Mutations in a nanobody designed against a PqqD family chaperone

The target was a lasso peptide biosynthesis chaperone of the PqqD family, from Paenibacillaceae.

Target sequence: MSHSLEFPNRLFTQADGNLVSDMNGEKVMLSIQSGKYYNLGEIGGRIWELIASPLSVGQITDILVNEYEVDPAECSQEVERFIQALSKEQLVRSMDALPE

Starting nanobody, numbered sequentially along the chain: QVQLQESGGGLVQAGGSLRLSCTTSGLVDNIIFLSWFRQAPGEEREFVGAIMVSDGITDYADSVKGRFTISRDNAKNTFYLQMNSLKTEDTAVYYCAALHRPGRLGLELEEYWGQGTQVTVSS

Structure prediction before any mutation:
Amino acid sequence: MSHSLEFPNRLFTQADGNLVSDMNGEKVMLSIQSGKYYNLGEIGGRIWELIASPLSVGQITDILVNEYEVDPAECSQEVERFIQALSKEQLVRSMDALPE
Amino acid sequence: QVQLQESGGGLVQAGGSLRLSCTTSGLVDNIIFLSWFRQAPGEEREFVGAIMVSDGITDYADSVKGRFTISRDNAKNTFYLQMNSLKTEDTAVYYCAALHRPGRLGLELEEYWGQGTQVTVSS
Repeated sequence: MSHSLEFPNRLFTQADGNLVSDMNGEKVMLSIQSGKYYNLGEIGGRIWELIASPLSVGQITDILVNEYEVDPAECSQEVERFIQALSKEQLVRSMDALPE
Repeated sequence: QVQLQESGGGLVQAGGSLRLSCTTSGLVDNIIFLSWFRQAPGEEREFVGAIMVSDGITDYADSVKGRFTISRDNAKNTFYLQMNSLKTEDTAVYYCAALHRPGRLGLELEEYWGQGTQVTVSS
């Protein structure tokens, strides 16, 4: 039921300007803008891979629920928290443009 | 433990060039990133550029892009910052840094820093 008209309109994708190293399925990222690093781990690394193309929180959640045996509601909350954390660090771009 | 030592700083006229070296020693396996930072008097430390050890990909802060180049000599455990077309605003103490994952367990990341080398660009 992920195709509902109530599906969130906001899409998230990777911001430019980051170097990402993959070490045995876990990702570590360096922001060129800030010089800060981020340990994304395995699940966060998977989310990062998924948003190489713009996706909503709902779309990310559907994929992860399908790939892992997790509760959809808990997964959605964790995906939203993770995306919000990336957004606060300017590591993702939002694609939900409102007309001016 | 990873130890870092910068060298090659000095006085140079604007428009000139200088090459900094950073020698790494100790447990240099599992270094993920090697980076350069700089700090001018009264300013916060600023990222300059980095190289990803696994595949040699580099990237740079906008302020130095096109003028500065990072390279490595793995046989000498040394990486370099080639600085061309230097400007007076490049005057700073330059630090090299390493991000290290000891033991390859994926649980801990450690940052190591050199002591810094002064670069002074005169007009």

All structures and statements about binding here came from computation, not from experiment.

The I32V/F33P mutant was a far poorer predicted binder than its parent, the starting design. In the parent's CDR1, Ile32 lay against target Met23 and Val28, and Phe33 against target Leu19 and Leu30. The mutant could not be placed reliably on the target. Both mutations removed hydrophobic bulk, and proline also restricts the backbone, so either could have contributed.

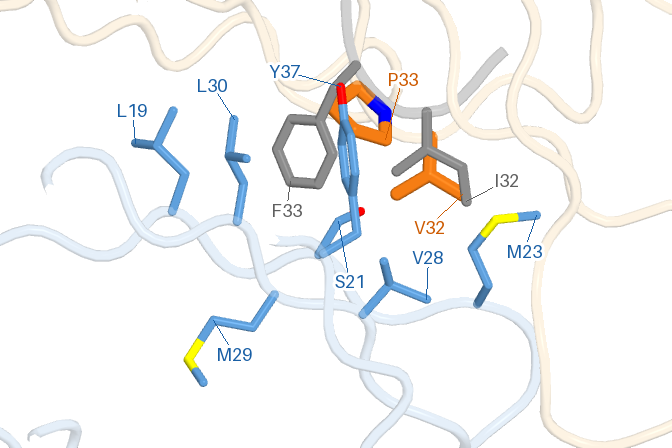
I32V and F33P near target Leu19, Met23, Val28 and Leu30, with old side chains gray, new ones orange and target residues blue. Only one of the repeated predictions is pictured each time, with dashes for its possible hydrogen bonds; a bond that most other predictions lack is treated as absent in the text.

With L107N, the modelled interaction became stronger. Leu107 in CDR3 had made no consistent contact, whereas asparagine grazed target Glu26 and Asn39. A small amide probably suited these polar neighbours better than a hydrocarbon, although such light contact only partly explained the gain. This mutant became the parent.

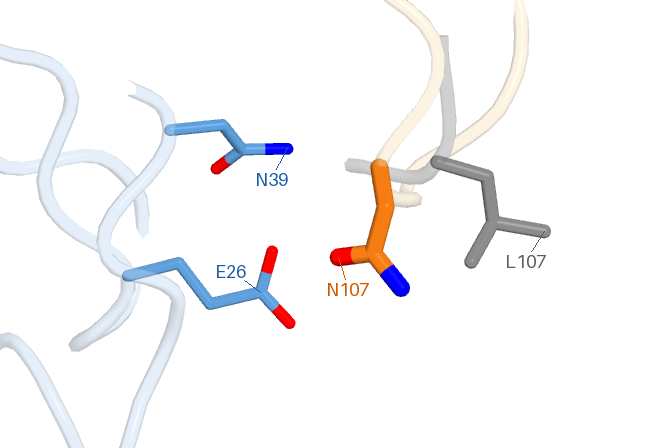
L107N with target Glu26 and Asn39.

N107H/E111F, both in CDR3, made the modelled interaction much weaker. Histidine brushed target Glu26 and Asn39 as asparagine had, and phenylalanine rested against target Tyr37 as glutamate had. These unchanged contacts did not account for the loss, and the parent was kept.

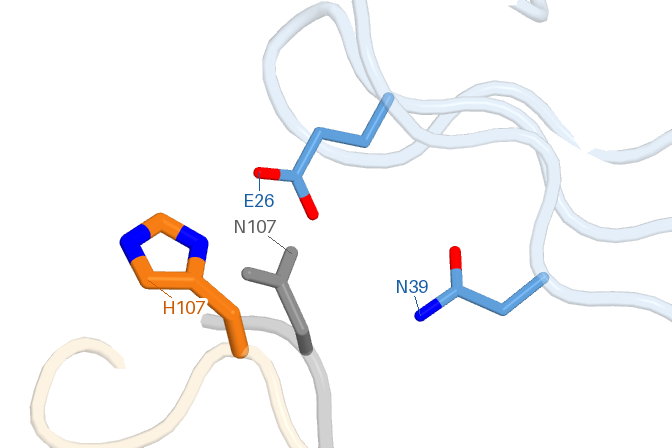
N107H with target Glu26 and Asn39.

The CDR2 mutant M52E/D55R was a better predicted binder. Glu52 kept methionine's contact with target Ser21 and added a hydrogen bond to it. Asp55 had formed no lasting contact, but the longer Arg55 donated a hydrogen bond to the backbone of target Val20. Polar partners seemed to suit this strand of the target, though the contributions could not be separated. Both mutations were carried forward.

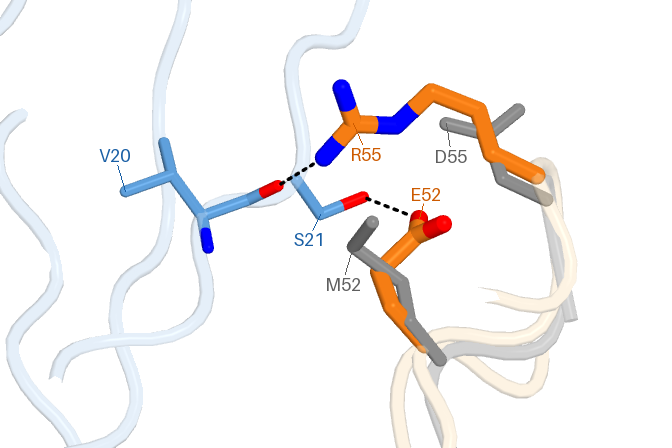
M52E and D55R with target Val20 and Ser21.

N30L/I32L/P102K left predicted binding about the same. Binder positions 30 and 102 stayed out of regular contact, while Leu32 touched target Met23 and Val28, where isoleucine in this parent reached only Met23. Binder Phe33 gained contact with target Val20 and Ser21, and binder Asn107 hydrogen-bonded to target Glu26, but binder Arg101 lost its salt bridge to that glutamate. Gains and losses may have cancelled, and the parent was retained.

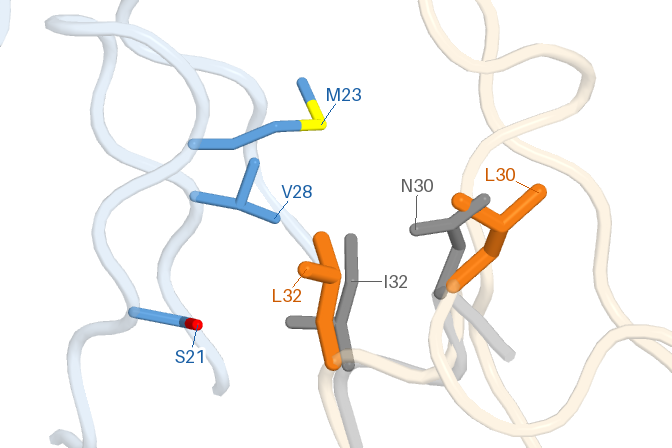
I32L and N30L with target Ser21, Met23 and Val28.

E52K/I57L gave a far poorer predicted binder and was discarded. In CDR2, Lys52 lay along target Val20 and Ser21, exchanging glutamate's hydrogen bond to Ser21 for one to the Val20 backbone. Leu57 met target Leu19 as isoleucine had. Losing the serine bond, or placing a positive charge near binder Arg55, may have been costly, but the change of shape at position 57 could not be excluded.

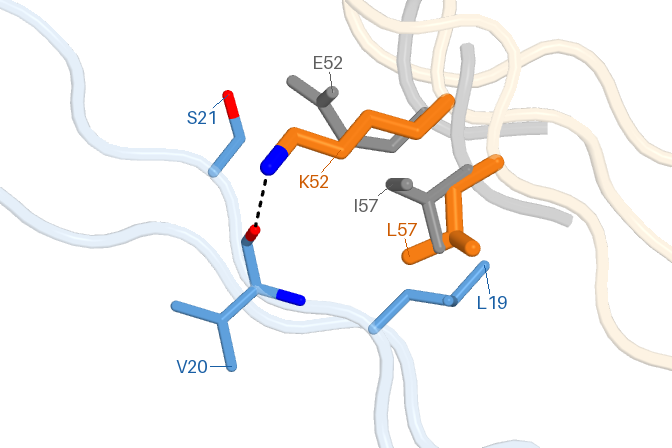
E52K and I57L with target Leu19, Val20 and Ser21.

I32L alone made no appreciable difference to the modelled interaction. Leucine again added target Val28 to the Met23 contact, and binder Phe33 again reached target Val20 and Ser21. Binder Asn30 came against Met23 as binder Arg101 lost touch with it. This hydrophobic patch apparently accepted either isomer, and the parent was unchanged.

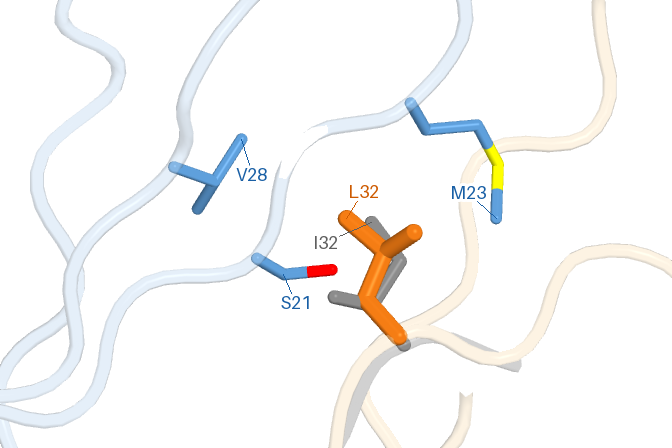
I32L with target Ser21, Met23 and Val28.

The modelled interaction weakened sharply with I57T/L99Q/R101Y, which was not kept. Thr57 still met target Leu19, and Gln99 in CDR3 still met target Tyr37, but each put a polar group where a hydrocarbon had been. Tyr101 preserved the contact with target Met23 while replacing arginine's salt bridge to target Glu26 with a hydrogen bond. Any of these changes in chemistry could have mattered.

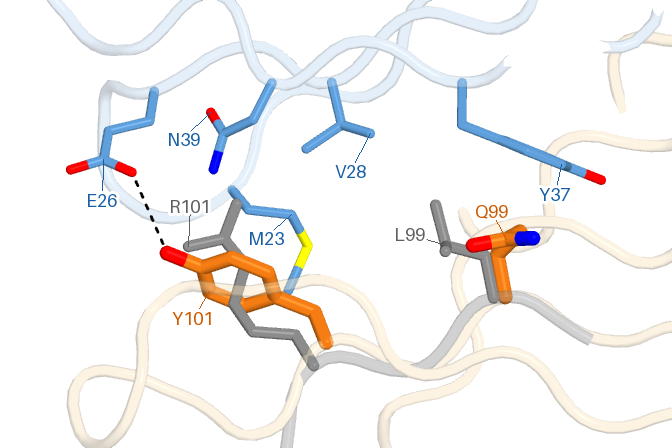
R101Y and L99Q with target Met23, Glu26, Val28 and Tyr37.

F33L/S35N/D59N was also a much poorer predicted binder. In the parent, Phe33 spanned target Leu19, Val28, Met29, Leu30 and Tyr37, Ser35 lightly touched Leu30 and Tyr37, and Asp59 in CDR2 lay against target Leu19 and Ile32. The mutant had no dependable modelled complex and was set aside. Removal of the broadly engaged aromatic ring was a plausible cause, though it was not isolated here.

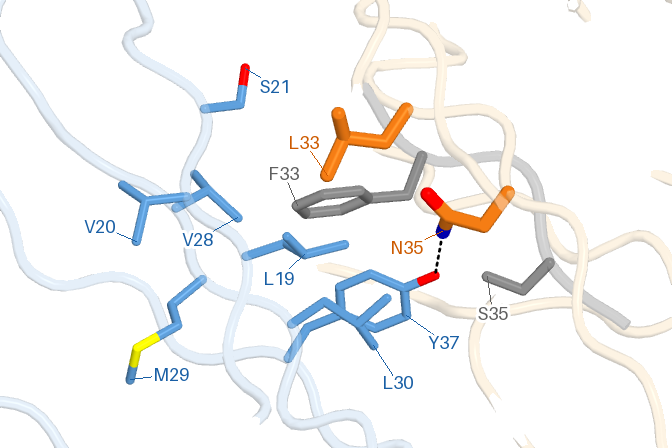
F33L and S35N with target Leu19, Val28, Leu30 and Tyr37.

A50I/I57V/T58L, all in CDR2, greatly weakened the modelled interaction and was rejected. Binder Ala50 had just reached target Leu19 and Leu30, Ile57 had rested on Leu19, and Thr58 had made no regular contact. The mutant's placement was too uncertain to assign contacts. Isoleucine may have crowded the space alanine occupied, while valine offered Leu19 less surface.

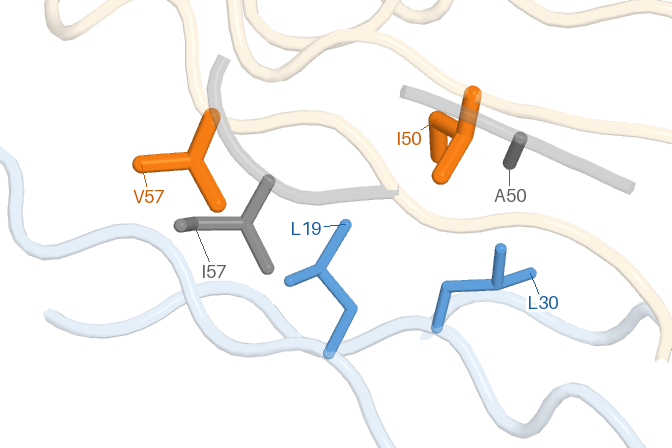
A50I and I57V with target Leu19 and Leu30.

I32L/H100A/P102K was a better predicted binder and became the parent. Leu32 again bridged target Met23 and Val28, and binder Phe33 extended to target Val20 and Ser21. Binder Arg55 gained a salt bridge with target Asp22, while Arg101 lost its own with target Glu26. CDR3 positions 100 and 102 had no consistent contact before or after. Since I32L and P102K had appeared in neutral mutants, H100A may have helped indirectly through loop shape, but it was not tested alone.

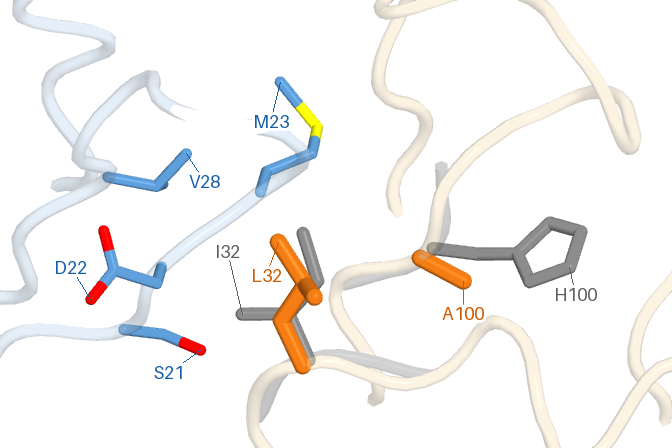
I32L and H100A with target Ser21, Asp22, Met23 and Val28.

A98Q/L99Q produced a far weaker modelled interaction and was dropped. In CDR3, Gln98 lost alanine's light touch on target Tyr37, while Gln99 remained against that ring. Binder Asn30 gained contact with target Met23, and Asn107 a backbone hydrogen bond to target Asn39. However, binder Phe33 lost target Val20 and Met29, and the Arg55 salt bridge disappeared. The glutamines may have shifted the binder's seating, and both mutants containing L99Q had now fared badly.

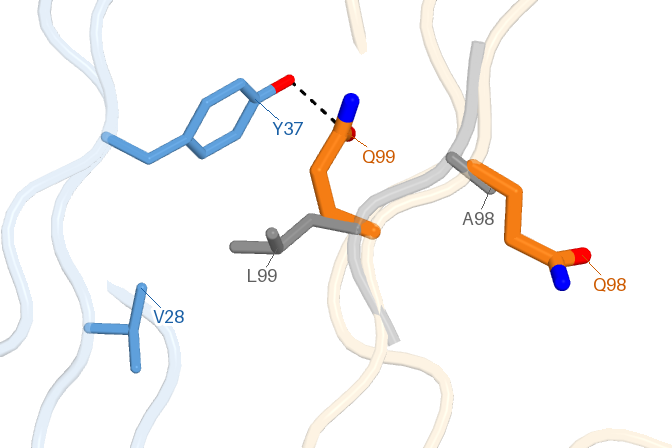
L99Q and A98Q with target Val28 and Tyr37.

Predicted binding fell steeply with E52I/D59L, so the parent stayed. Ile52 touched target Leu19 in place of Ser21, giving up the hydrogen bond. Leu59 added target Gly17 and Asn18 to aspartate's contacts with Leu19 and Ile32. Meanwhile, the binder's framework Phe47 lost target Gly35, Ile57 lost Leu19, and Arg55 lost its salt bridge. The extra hydrophobic contact apparently could not replace the arrangement it disturbed.

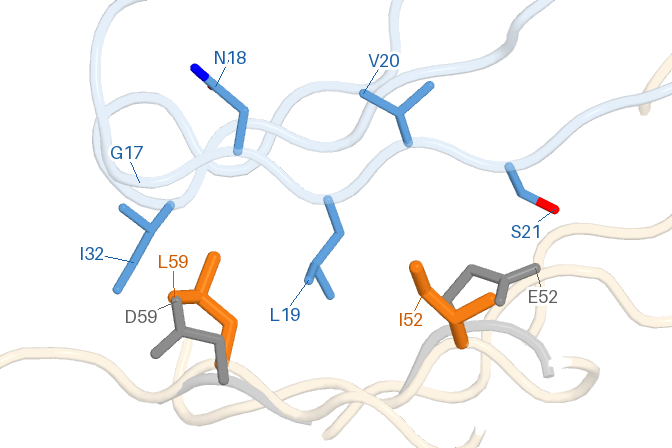
D59L and E52I with target Gly17, Asn18, Leu19, Ser21 and Ile32.

E111R was about as good a predicted binder as the parent and was not adopted. Glutamate had lain against target Tyr37, whereas arginine hydrogen-bonded to the backbone of target Gly35. Binder Leu109 picked up Tyr37 as Phe33 lost both it and target Met29. Position 111 thus seemed to tolerate a long side chain of either charge.

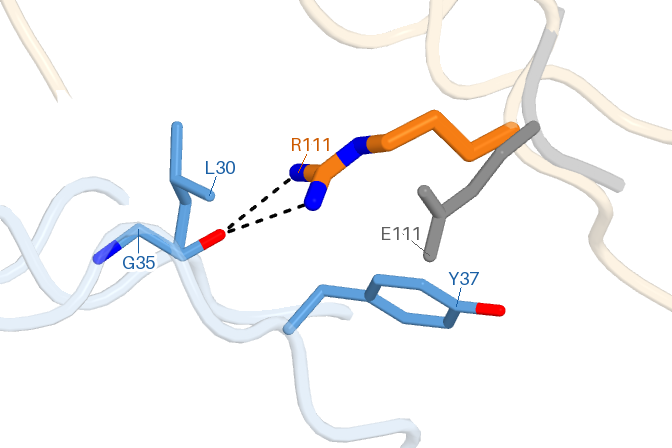
E111R with target Leu30, Gly35 and Tyr37.

With L105D/G106S, the modelled interaction was essentially unchanged, and the parent remained. Neither CDR3 residue had made regular contact before. Asp105 now skimmed target Asn24, and Ser106 skimmed Met23 and Asn24, probably too lightly to matter.

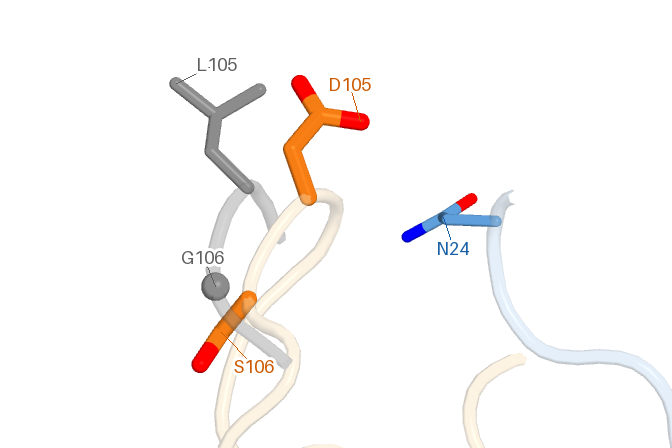
G106S and L105D with target Asn24.

F33H alone made a far poorer predicted binder and was not retained. Histidine kept target Leu19, Ser21 and Tyr37 and added a hydrogen bond to Ser21, but lost Val20, Val28, Met29 and Leu30. The smaller, polar ring apparently could not cover this largely hydrophobic surface, and the new bond did not compensate. Here the loss could be assigned to binder position 33 itself.

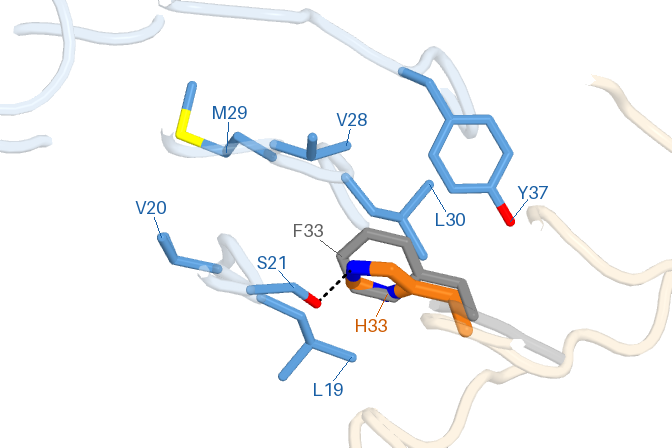
F33H with target Leu19, Ser21, Val28, Met29, Leu30 and Tyr37.

L32D/E52Y/R55K weakened the modelled interaction and was passed over. Asp32 left target Met23 and Val28 to hydrogen-bond with Ser21. Tyr52 lay against target Val20 and Ser21 and bonded to the Asp22 backbone, while Lys55 failed to keep arginine's salt bridge. Binder Arg101 gained a hydrogen bond to the backbone of target Glu26, but Ile57 lost target Leu19, and Asn107 lost target Met23 and Asn24. The new polar bonds seemingly did not repay these losses.

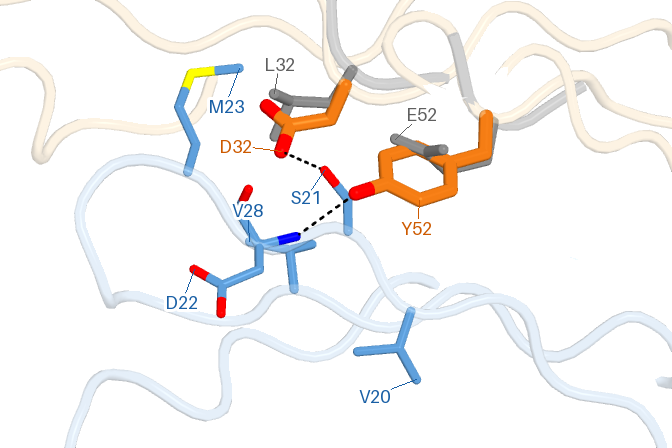
E52Y and L32D with target Val20, Ser21, Asp22, Met23 and Val28.

F33V/A50L/A98P was a much poorer predicted binder and was discarded. It shrank the binder's broadly engaged Phe33, enlarged Ala50 beside target Leu19 and Leu30, and put proline in place of Ala98 beside target Tyr37. No trustworthy placement emerged. Lost hydrophobic coverage, crowding and backbone strain were all possible causes.

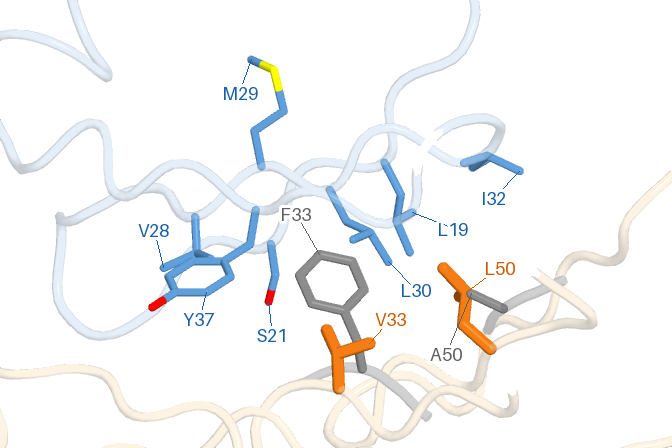
F33V and A50L with target Leu19, Val28, Leu30 and Tyr37.

R55P made the modelled interaction far weaker, leaving the parent in place. Proline made no consistent contact, so the salt bridge to target Asp22 was gone. Binder Glu52 also lost its hydrogen bond to target Ser21, and Asp59 its contact with target Leu19. These wider effects suggested that proline distorted CDR2 as well as removing a charge.

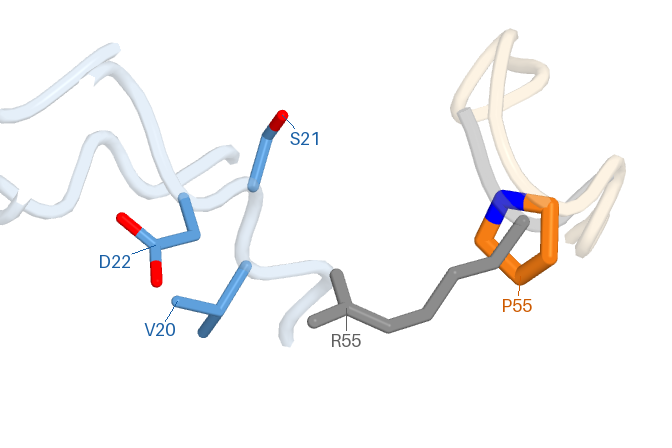
R55P with target Val20, Ser21 and Asp22.

The best design overall carried I32L/M52E/D55R/H100A/P102K/L107N. It was a far better predicted binder than the starting nanobody, and its interface was modelled with confidence.

Final sequence: QVQLQESGGGLVQAGGSLRLSCTTSGLVDNILFLSWFRQAPGEEREFVGAIEVSRGITDYADSVKGRFTISRDNAKNTFYLQMNSLKTEDTAVYYCAALARKGRLGNELEEYWGQGTQVTVSS

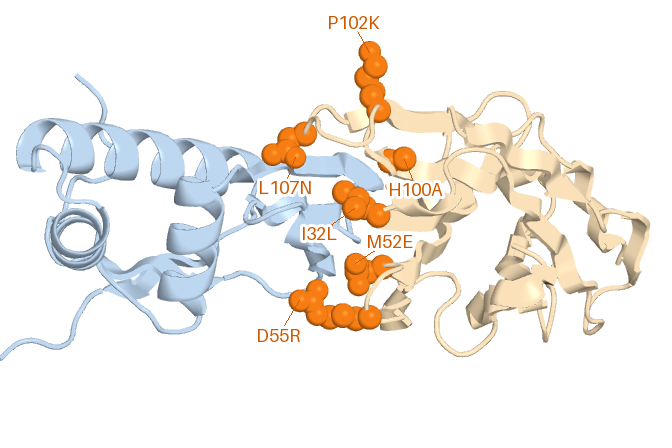
The final complex, with the target pale blue, the binder pale orange and side chains that differ from the start as orange spheres.

The predictions favored a binder that covered the hydrophobic face of the target's strands and supplied polar partners around it. Phenylalanine at binder position 33 was central, spanning target Leu19 to Ser21, Val28 to Leu30, and Tyr37. Around it, leucine or isoleucine at 32 suited target Met23 and Val28, Ile57 and Asp59 met target Leu19, and Leu99 met target Tyr37. Binder Phe47, against target Leu30, Ile32 and Gly35, and Leu109, against Met23 and Val28, also contributed contacts but were never varied.

At the polar margin, the models favored glutamate at binder position 52 to accept a hydrogen bond from target Ser21, arginine at 55 to pair with target Asp22, and asparagine at 107 to bond with target Asn24 and Glu26. Binder Arg101 lay against target Met23, though its salt bridge appeared dispensable, and position 111 accepted glutamate or arginine.

The predictions argued most directly against histidine at binder position 33 and proline at 55. With less certainty, because the mutations came in groups, they also disfavored other smaller residues at 33, bulk at 50 and 98, glutamine at 99, and replacement of Glu52, Ile57 or Asp59. New hydrogen bonds were generally not worth having in these models when they cost the hydrophobic contacts at the centre.